The target is the addiction module toxin RelE from Methylobacteriaceae.

Target sequence: MRIYATSAFARLAGKEGVSDADLIDAVERAERGQIDGPIGKLLIKQRIARPAQGRARGFRAILAHKVGEVVVFLYLFPKSARANLTGPERAAYQDYAETLTRHTEADFARLVAERGWRQIG

Starting minibinder sequence: SERERIEAKRAKRGMKFFRDAAKDAIKDGDDEEVEDYMSQFEDMVFFYKGGPEKYEKLKAEVDKLRQ

Structure prediction before any mutation:
């Protein structure tokens, strides 16, 4: 299982104090089918626990998820912000997810090296 | 091929969305959100095969938002 975060997601996660362990937990739950919900082909909404803050529900994130193969964290909803994508946003992230989940490990390594993406785990 | 045309159309649609989201963030004065949306736009251009050349005009439009 390969786990990546876009540079934008990694910056937001760092700002909000979301650890790599929190992200790995979210992926492990998603691999078992425990998700906040599907929102399109290969696109899910997933809860990320914030144990440092003792929160009842934590953050929500948008993931491109190909079960058993790859996860890419695309967007982190701030706690005080909306909980759902708009229709146009969902379509854009759907397009992004379909593109990303068909790319090779070498393609992702290039994004990590050149675009500030992080590999997690 | 037909598959490649569909994928190009979807990629361009996503790029335009992130461009527009960056413009809205600029209006809201949210500099961090501007950076995040621009980064997602650039990633999508970069990730699409031949993207920087094929979407040169759209990329130039977005680059001007930083100025």
């Amino acid at each position: 299982m390969r786990i990546y975060a876009t540079s934008a997601f990694a910056r937001l996660a760092g700002k909000e104090g979301v650890s790599d362990a929190d992200l790995i937990d979210a992926v492990e739950r998603a691999e078992r089918g425990q998700i906040d919900g599907p929102i399109g082909k290969l696109l899910i909404k997933q809860r990320i626990a914030r144990p440092a803050q003792g929160r009842a529900r934590g953050f929500r994130a948008i993931l491109a998820h190909k079960v058993g193969e790859v996860v890419v964290f695309l967007y982190l909803f701030p706690k005080s912000a909306r909980a759902n994508l708009t229709g146009p946003e969902r379509a854009a992230y759907q397009d992004y997810a379909e593109t990303l989940t068909r790319h090779t490990e070498a393609d992702f390594a290039r994004l990590v090296a050149e675009r500030g993406w992080r590999q997690i785990g | 091929s037909e598959r490649e045309r569909i994928e190009a159309k979807r990629a361009k649609r996503g790029m335009k969305f992130f461009r527009d989201a960056a413009k809205d963030a600029i209006k809201d004065g949210d500099d961090e959100e501007v950076e995040d949306y621009m980064s997602q736009f650039e990633d999508m251009v970069f990730f699409y095969k031949g993207g920087p050349e094929k979407y040169e005009k759209l990329k130039a439009e977005v680059d001007k938002l930083r100025q």

All structures and binding effects here are computed rather than measured, and may be mistaken.

## Mutant 1: Glu7Gln

Per the model, Glu7Gln probably enhances recognition of the target. Glu7, in the binder's first helix, forms a salt bridge with target Arg102, and glutamine replaces it with a hydrogen bond. Binder Arg10 also gains a salt bridge to target Asp95. A neutral polar partner apparently suffices for Arg102. This mutant becomes the incumbent, the best design so far and the base for further substitutions.

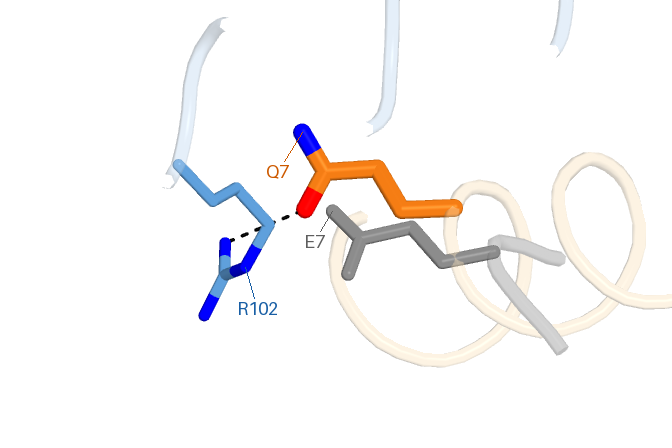
Glu7Gln beside target Arg102, with the old side chain gray, the new one orange and target residues blue. Throughout, dashed lines are the polar contacts of just the one model drawn; some don't hold up in repeat predictions, and the text doesn't count them.

## Mutant 2: Glu32Asp and Glu35Arg

Model output for Glu32Asp with Glu35Arg: improved binding to the target. Both sit in the binder's second helix. The shorter Asp32 keeps the salt bridge to target Lys15. Glu35 has no stable partner, whereas Arg35 lies against target Arg11 despite their shared positive charge. Arginines can stack, which may offset the repulsion, but neither substitution can be credited separately. Both are carried forward.

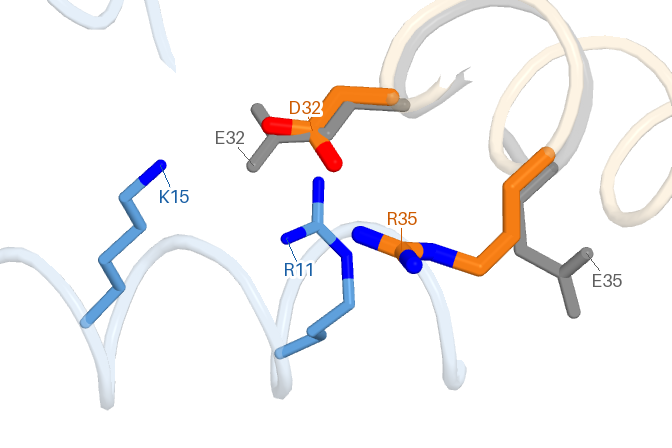
Glu32Asp and Glu35Arg with target Arg11 and Lys15.

## Mutant 3: Phe47Tyr

With Phe47Tyr introduced, the binder's predicted affinity rises. This second-helix ring stays against target His103 and Asp107 but leaves Arg110 and Leu111. Binder Gln40 and Asp43 gain contact with target Tyr96, while binder Ser39 loses its hydrogen bonds to target Ser7 and Arg115. The benefit may come from the helix settling against Tyr96. Tyr47 joins the incumbent.

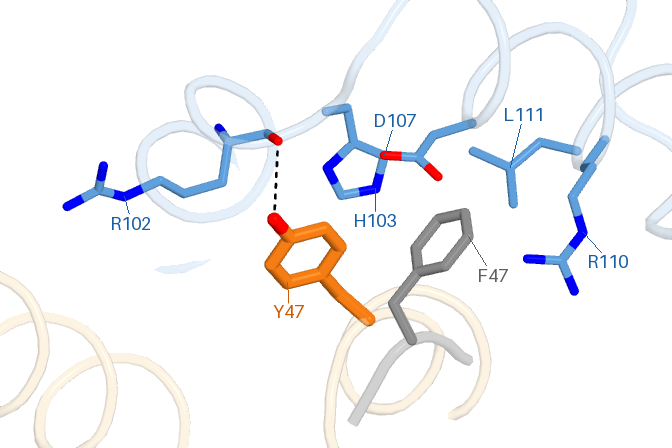
Phe47Tyr among target Arg102, His103, Asp107, Arg110 and Leu111.

## Mutant 4: Arg13Glu and Phe46Tyr

The binder receives Arg13Glu and Phe46Tyr, and the predicted outcome is a steep decline in binding. In the incumbent, first-helix Arg13 pairs with target Asp95, and second-helix Phe46 rests against target Arg110, Leu111 and Arg115. The mutant cannot be placed reliably on the target, so its contacts are unknown. Repulsion between Glu13 and Asp95 is a plausible contributor. Neither substitution is kept.

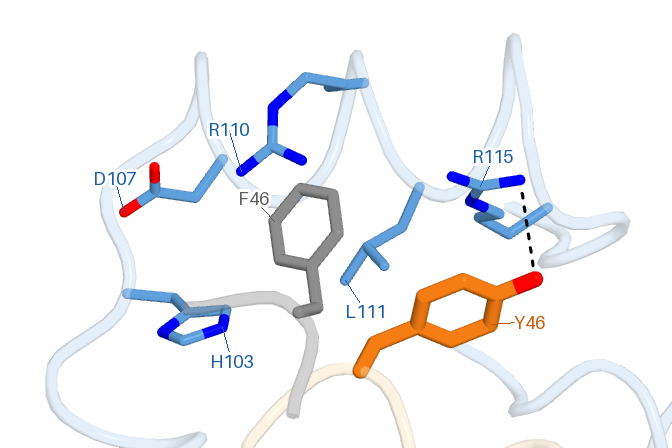
Phe46Tyr with target His103, Asp107, Arg110, Leu111 and Arg115.

## Mutant 5: Phe46Tyr

Per the model, Phe46Tyr alone probably impairs recognition. Tyrosine gives up phenylalanine's contacts with target Arg110, Leu111 and Arg115 and finds no lasting replacement, suggesting that the hydroxyl is hard to accommodate in this version of the binder. The decline is smaller than in mutant 4, which points to an added cost from Arg13Glu there. The incumbent stands.

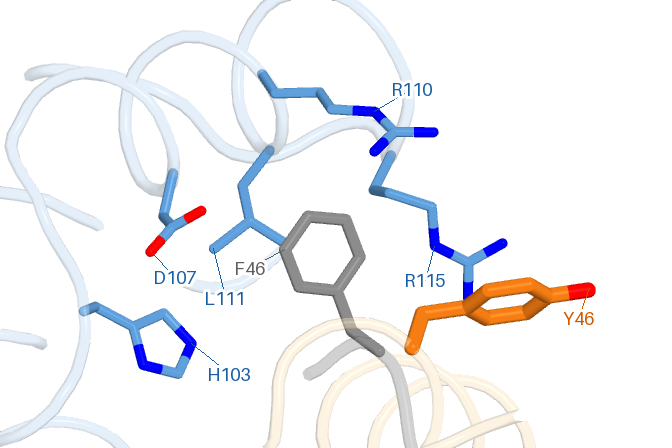
Phe46Tyr near target His103, Asp107, Arg110, Leu111 and Arg115.

## Mutant 6: Ile6Arg

Model output for Ile6Arg: essentially unaltered binding. Neither isoleucine nor arginine at this first-helix position engages the target consistently, which probably explains why exchanging a hydrophobic side chain for a charged one matters so little. The incumbent keeps Ile6.

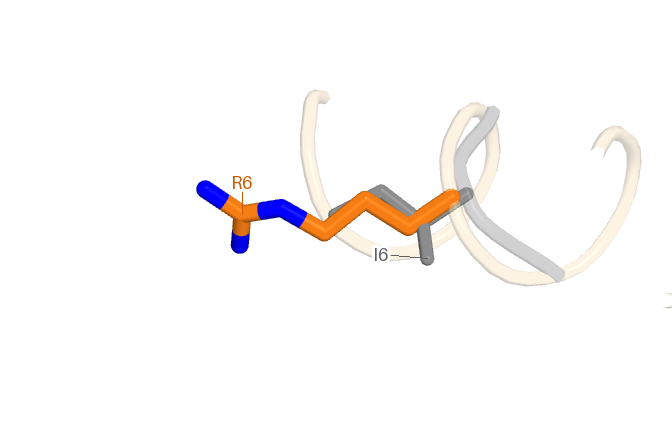
Ile6Arg, with no target residue near enough to be drawn.

## Mutant 7: Glu42Phe and Pro52Asp

With Glu42Phe and Pro52Asp introduced, computed affinity rises. In the second helix, Phe42 gives up glutamate's salt bridge to target Arg115 but still lies against that residue and also reaches target Leu111. Binder Phe46 gains contact with target His103 and Asp107. Position 52, in the third helix, has no stable target partner before or after. Added hydrophobic contact at position 42 is the likelier explanation, though it is not tested separately. Both substitutions enter the incumbent.

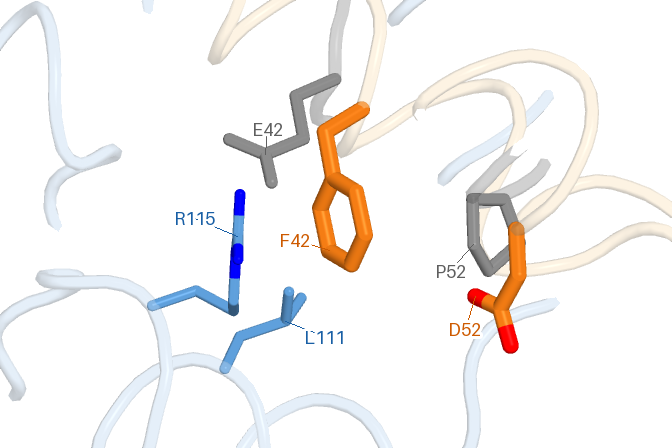
Glu42Phe and Pro52Asp, shown with target Leu111 and Arg115.

## Mutant 8: Arg10Leu

Arg10Leu is made in the binder's first helix, and the modelled outcome is a decline in binding. Arg10 forms a salt bridge with target Glu98, whereas leucine only grazes target Asp95. The hydrogen bond from binder Gln7 to target Arg102 also disappears. This acidic stretch of the target seems to favor a long, positive side chain, and Arg10 stays.

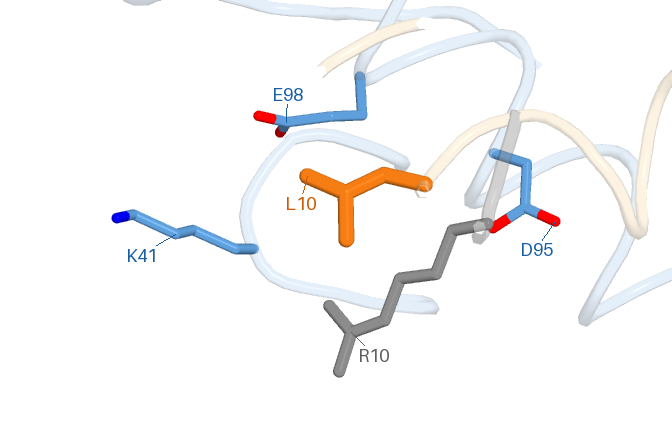
Arg10Leu with target Lys41, Asp95 and Glu98.

## Mutant 9: Phe18Tyr and Phe46Tyr

Per the model, Phe18Tyr with Phe46Tyr probably impairs recognition severely. First-helix Phe18 lies against target Ala92, Tyr93 and Tyr96, and tyrosine loses the Tyr93 contact. Tyr46 retains phenylalanine's partners, while binder Gln40 parts from target Ala8. These modest shifts do not fully explain so large a drop, though burying a hydroxyl at position 18 could be costly. The pair is set aside.

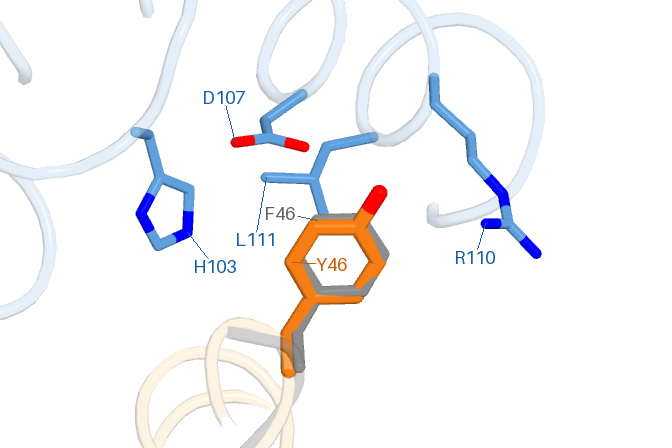
Phe46Tyr beside target His103, Asp107, Arg110 and Leu111.

## Mutant 10: Arg35Leu and Met44Phe

Model output for Arg35Leu with Met44Phe: greatly impaired binding. In the second helix, Leu35 loses arginine's contact with target Arg11, while Phe44 meets target Asp95 and Tyr96 just as methionine does. Binder Gln7 again loses its hydrogen bond. A rigid ring may fit less well than flexible methionine, or the Arg11 contact may matter, and this pair cannot distinguish the two. The incumbent is unchanged.

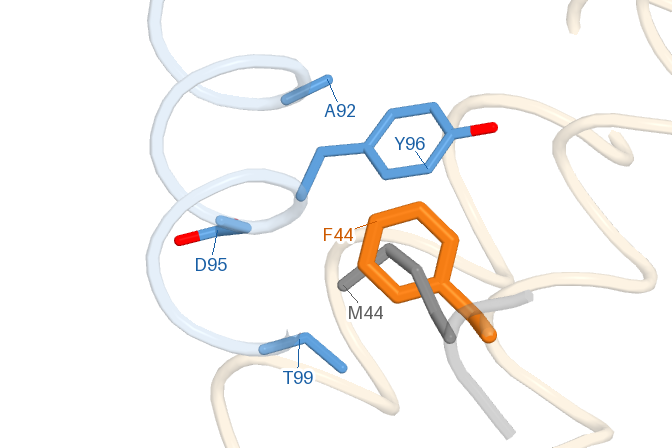
Met44Phe among target Ala92, Asp95, Tyr96 and Thr99.

## Mutant 11: Gln40Ile and Phe46Tyr

With Gln40Ile and Phe46Tyr introduced, predicted affinity falls sharply. Second-helix Gln40 touches target Ala8 and Tyr96 and hydrogen-bonds to Tyr93. Isoleucine contacts these tyrosines but cannot make that bond. Tyr46 shifts from target His103 and Asp107 toward Arg115 and bonds to Glu114, while binder Phe18 loses target Tyr96. The new contacts apparently fail to compensate for the disturbed ones, and neither substitution is adopted.

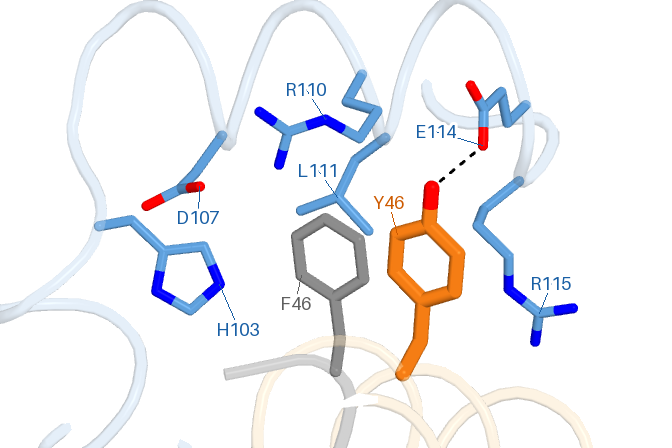
Phe46Tyr with target His103, Asp107, Arg110, Leu111, Glu114 and Arg115.

## Mutant 12: Arg10Leu and Phe17Tyr

The first helix receives Arg10Leu and Phe17Tyr, and the computed outcome is a large decline in binding. Leu10 again forfeits the salt bridge to target Glu98, and binder Gln7 and Tyr47 lose touch with target Arg102. Tyr17 keeps the ring's contacts with target Pro88, Glu89 and Ala92 and adds a hydrogen bond to Glu89. Given mutant 8, Arg10Leu probably accounts for at least part of the drop. The incumbent stands.

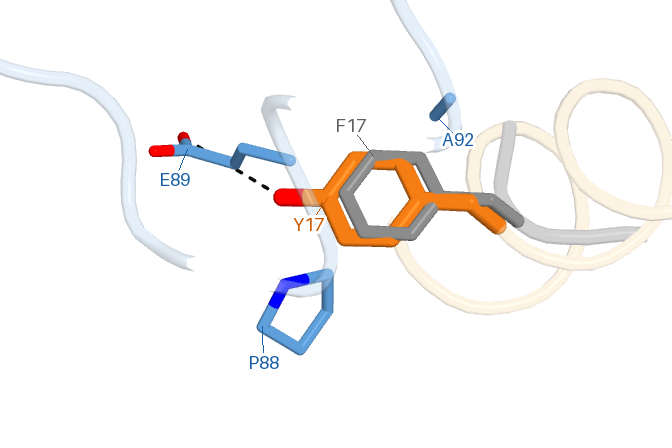
Phe17Tyr beside target Pro88, Glu89 and Ala92.

## Mutant 13: Asp36Glu and Phe46Tyr

Per the model, Asp36Glu with Phe46Tyr probably weakens recognition greatly. In the second helix, Glu36 preserves the salt bridge to target Arg11 but trades contact with target Ala8 for Tyr75. Tyr46 keeps target Leu111 and gains Arg115, leaving His103, Asp107 and Arg110. Binder Gly14 loses its backbone hydrogen bond to target Asp95. The longer acid may nudge the binder out of position, although its effect is not isolated. Both substitutions are dropped.

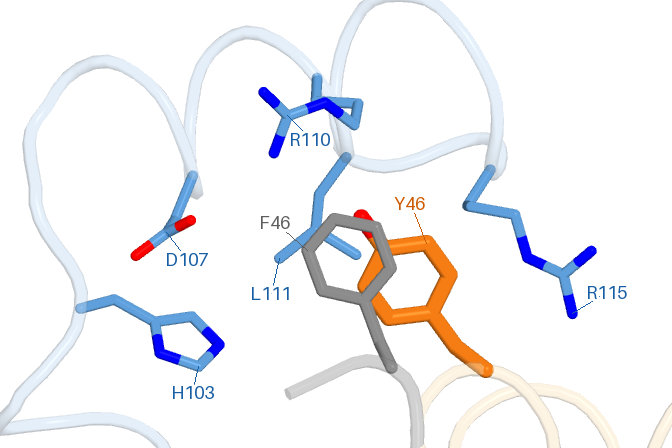
Phe46Tyr among target His103, Asp107, Arg110, Leu111 and Arg115.

## Mutant 14: Gln40Ile

Model output for Gln40Ile alone: impaired binding. Isoleucine sits against target Tyr93 and Tyr96, but glutamine's hydrogen bond to Tyr93 and its contact with Ala8 are gone. As in mutant 11, binder Phe18 loses target Tyr96. The site seems to need a polar tip as well as bulk, and the incumbent retains Gln40.

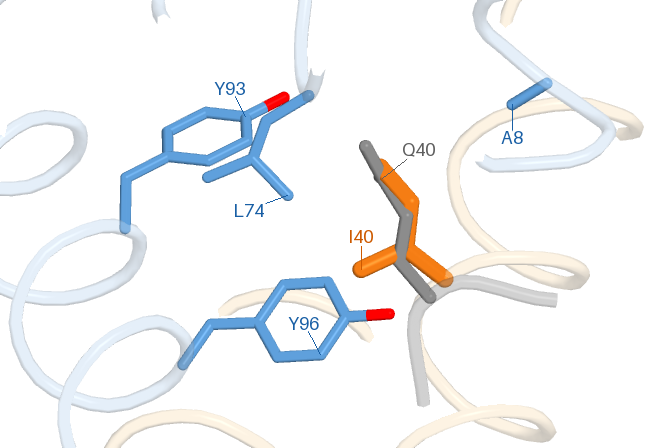
Gln40Ile with target Ala8, Leu74, Tyr93 and Tyr96.

## Mutant 15: Phe18Met and Phe46Leu

With Phe18Met and Phe46Leu introduced, modelled affinity holds roughly steady. Met18 keeps only target Tyr96, losing Ala92 and Tyr93. Leu46 keeps target Arg110 and Leu111, losing His103 and Asp107. Meanwhile, binder Ser39 regains its hydrogen bond to target Ser7. Nonpolar character may matter more than aromaticity at these positions, although opposing effects could be cancelling. The incumbent keeps both phenylalanines.

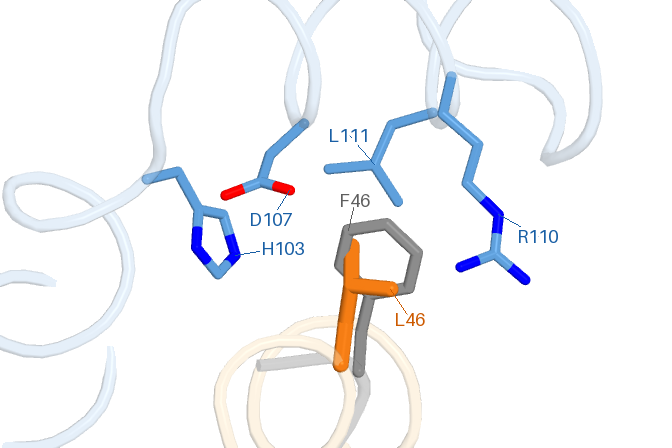
Phe46Leu near target His103, Asp107, Arg110 and Leu111.

## Mutant 16: Phe17Gln and Met44Asp

The binder takes Phe17Gln and Met44Asp, and the predicted outcome is a major decline in binding. In the incumbent, Phe17 covers target Pro88, Glu89 and Ala92, and Met44 lies against target Asp95 and Tyr96. No dependable bound arrangement emerges for the mutant. Both substitutions remove hydrophobic surface, and Asp44 would bring a negative charge near Asp95, so either could be responsible. Neither is carried forward.

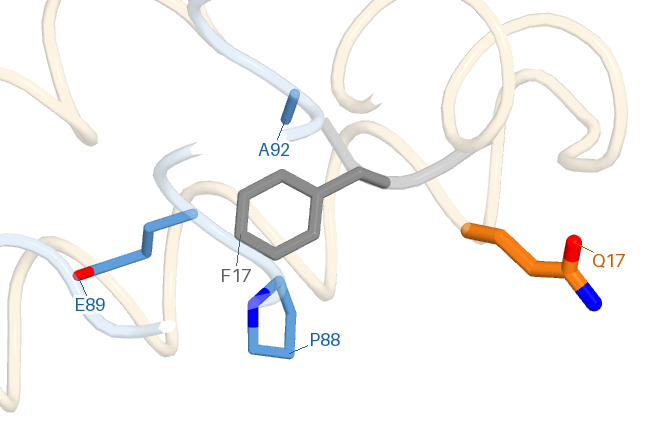
Phe17Gln, with the mutant overlaid on the incumbent's pose, beside target Pro88, Glu89 and Ala92.

## Mutant 17: Phe17Tyr

Per the model, Phe17Tyr alone probably leaves recognition intact. The ring still covers target Pro88, Glu89 and Ala92, here without the hydrogen bond seen in mutant 12. The hydroxyl appears tolerated, which further implicates Arg10Leu in that mutant without explaining why the pair fares so much worse. Phe17 remains in the incumbent.

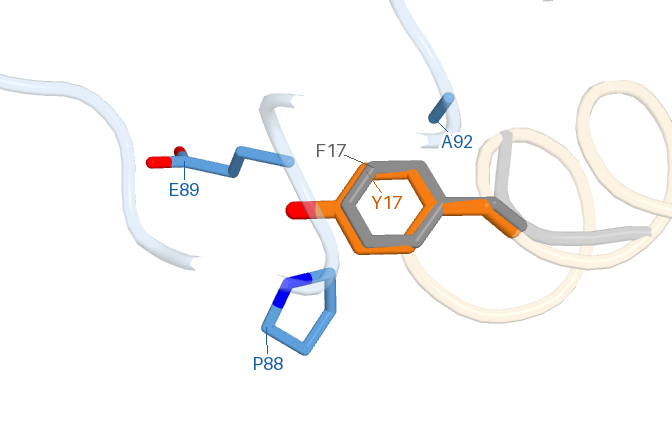
Phe17Tyr with target Pro88, Glu89 and Ala92.

## Mutant 18: Phe46Tyr

Model output for Phe46Tyr on the present incumbent: about the same binding. Tyrosine keeps target His103, Asp107 and Arg110, loses Leu111 and adds a hydrogen bond to Asp107. The contrast with mutant 5 suggests that Glu42Phe and Pro52Asp create a setting in which the hydroxyl can find a partner. The large declines in mutants 9, 11 and 13 therefore probably stem from Phe18Tyr, Gln40Ile and Asp36Glu, alone or in combination with Tyr46. The incumbent keeps Phe46.

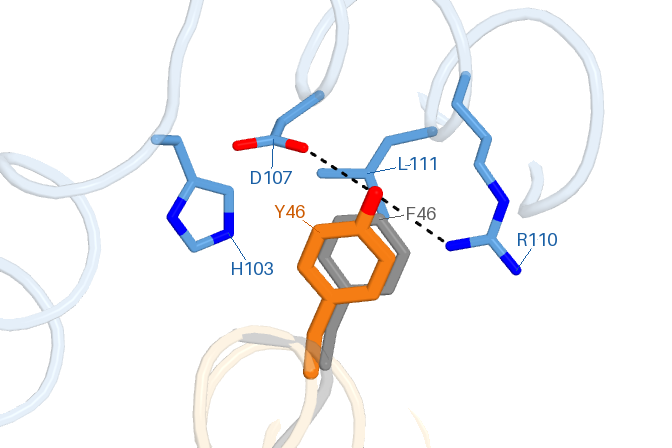
Phe46Tyr among target His103, Asp107, Arg110 and Leu111.

## The resulting design and what the target favors

The best design overall is mutant 7, which carries Glu7Gln, Glu32Asp, Glu35Arg, Glu42Phe, Phe47Tyr and Pro52Asp. It is predicted to bind far better than the starting design, and its interface is modelled with confidence.

Final sequence: SERERIQAKRAKRGMKFFRDAAKDAIKDGDDDEVRDYMSQFFDMVFYYKGGDEKYEKLKAEVDKLRQ

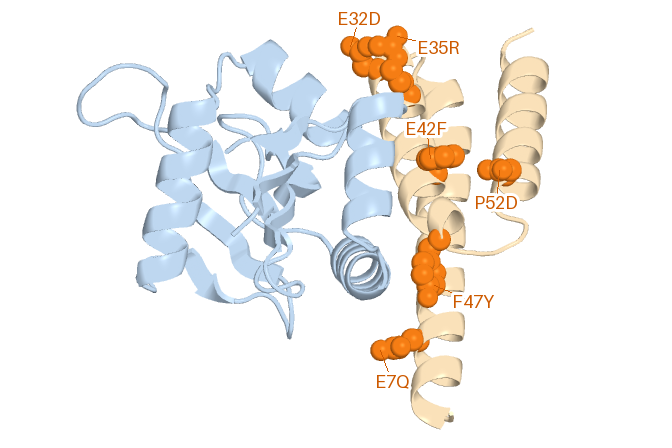
The whole final complex, with the target pale blue, the binder pale orange and side chains that differ from the start as orange spheres.

Along the binder's first helix, the predictions favor neutral glutamine at position 7 facing target Arg102, and arginines at 10 and 13 facing target Glu98 and Asp95. Position 17 suits an aromatic ring, either phenylalanine or tyrosine, over target Pro88, Glu89 and Ala92. Position 18 suits a nonpolar side chain against target Tyr96.

Along the second helix, they favor hydrogen-bonding glutamine at 40 for target Tyr93, a hydrophobic residue at 46 against target Arg110 and Leu111, and tyrosine at 47 beside target His103. Support for binder Asp32, Arg35, Asp36, Phe42 and Met44 comes only from paired substitutions, but it suggests a short acid at 36 for target Arg11, a ring at 42 over target Leu111, and a flexible nonpolar chain at 44. Binder Asp43 hydrogen-bonds to target Tyr96 and Trp117, though no alternative is tested.

The predictions argue against placing acids opposite target Asp95, or replacing binder Arg10 or Gln40 with aliphatic residues. They also advise caution with tyrosine at 18, and at 46, where it is neutral at best and its effect depends on the rest of the binder.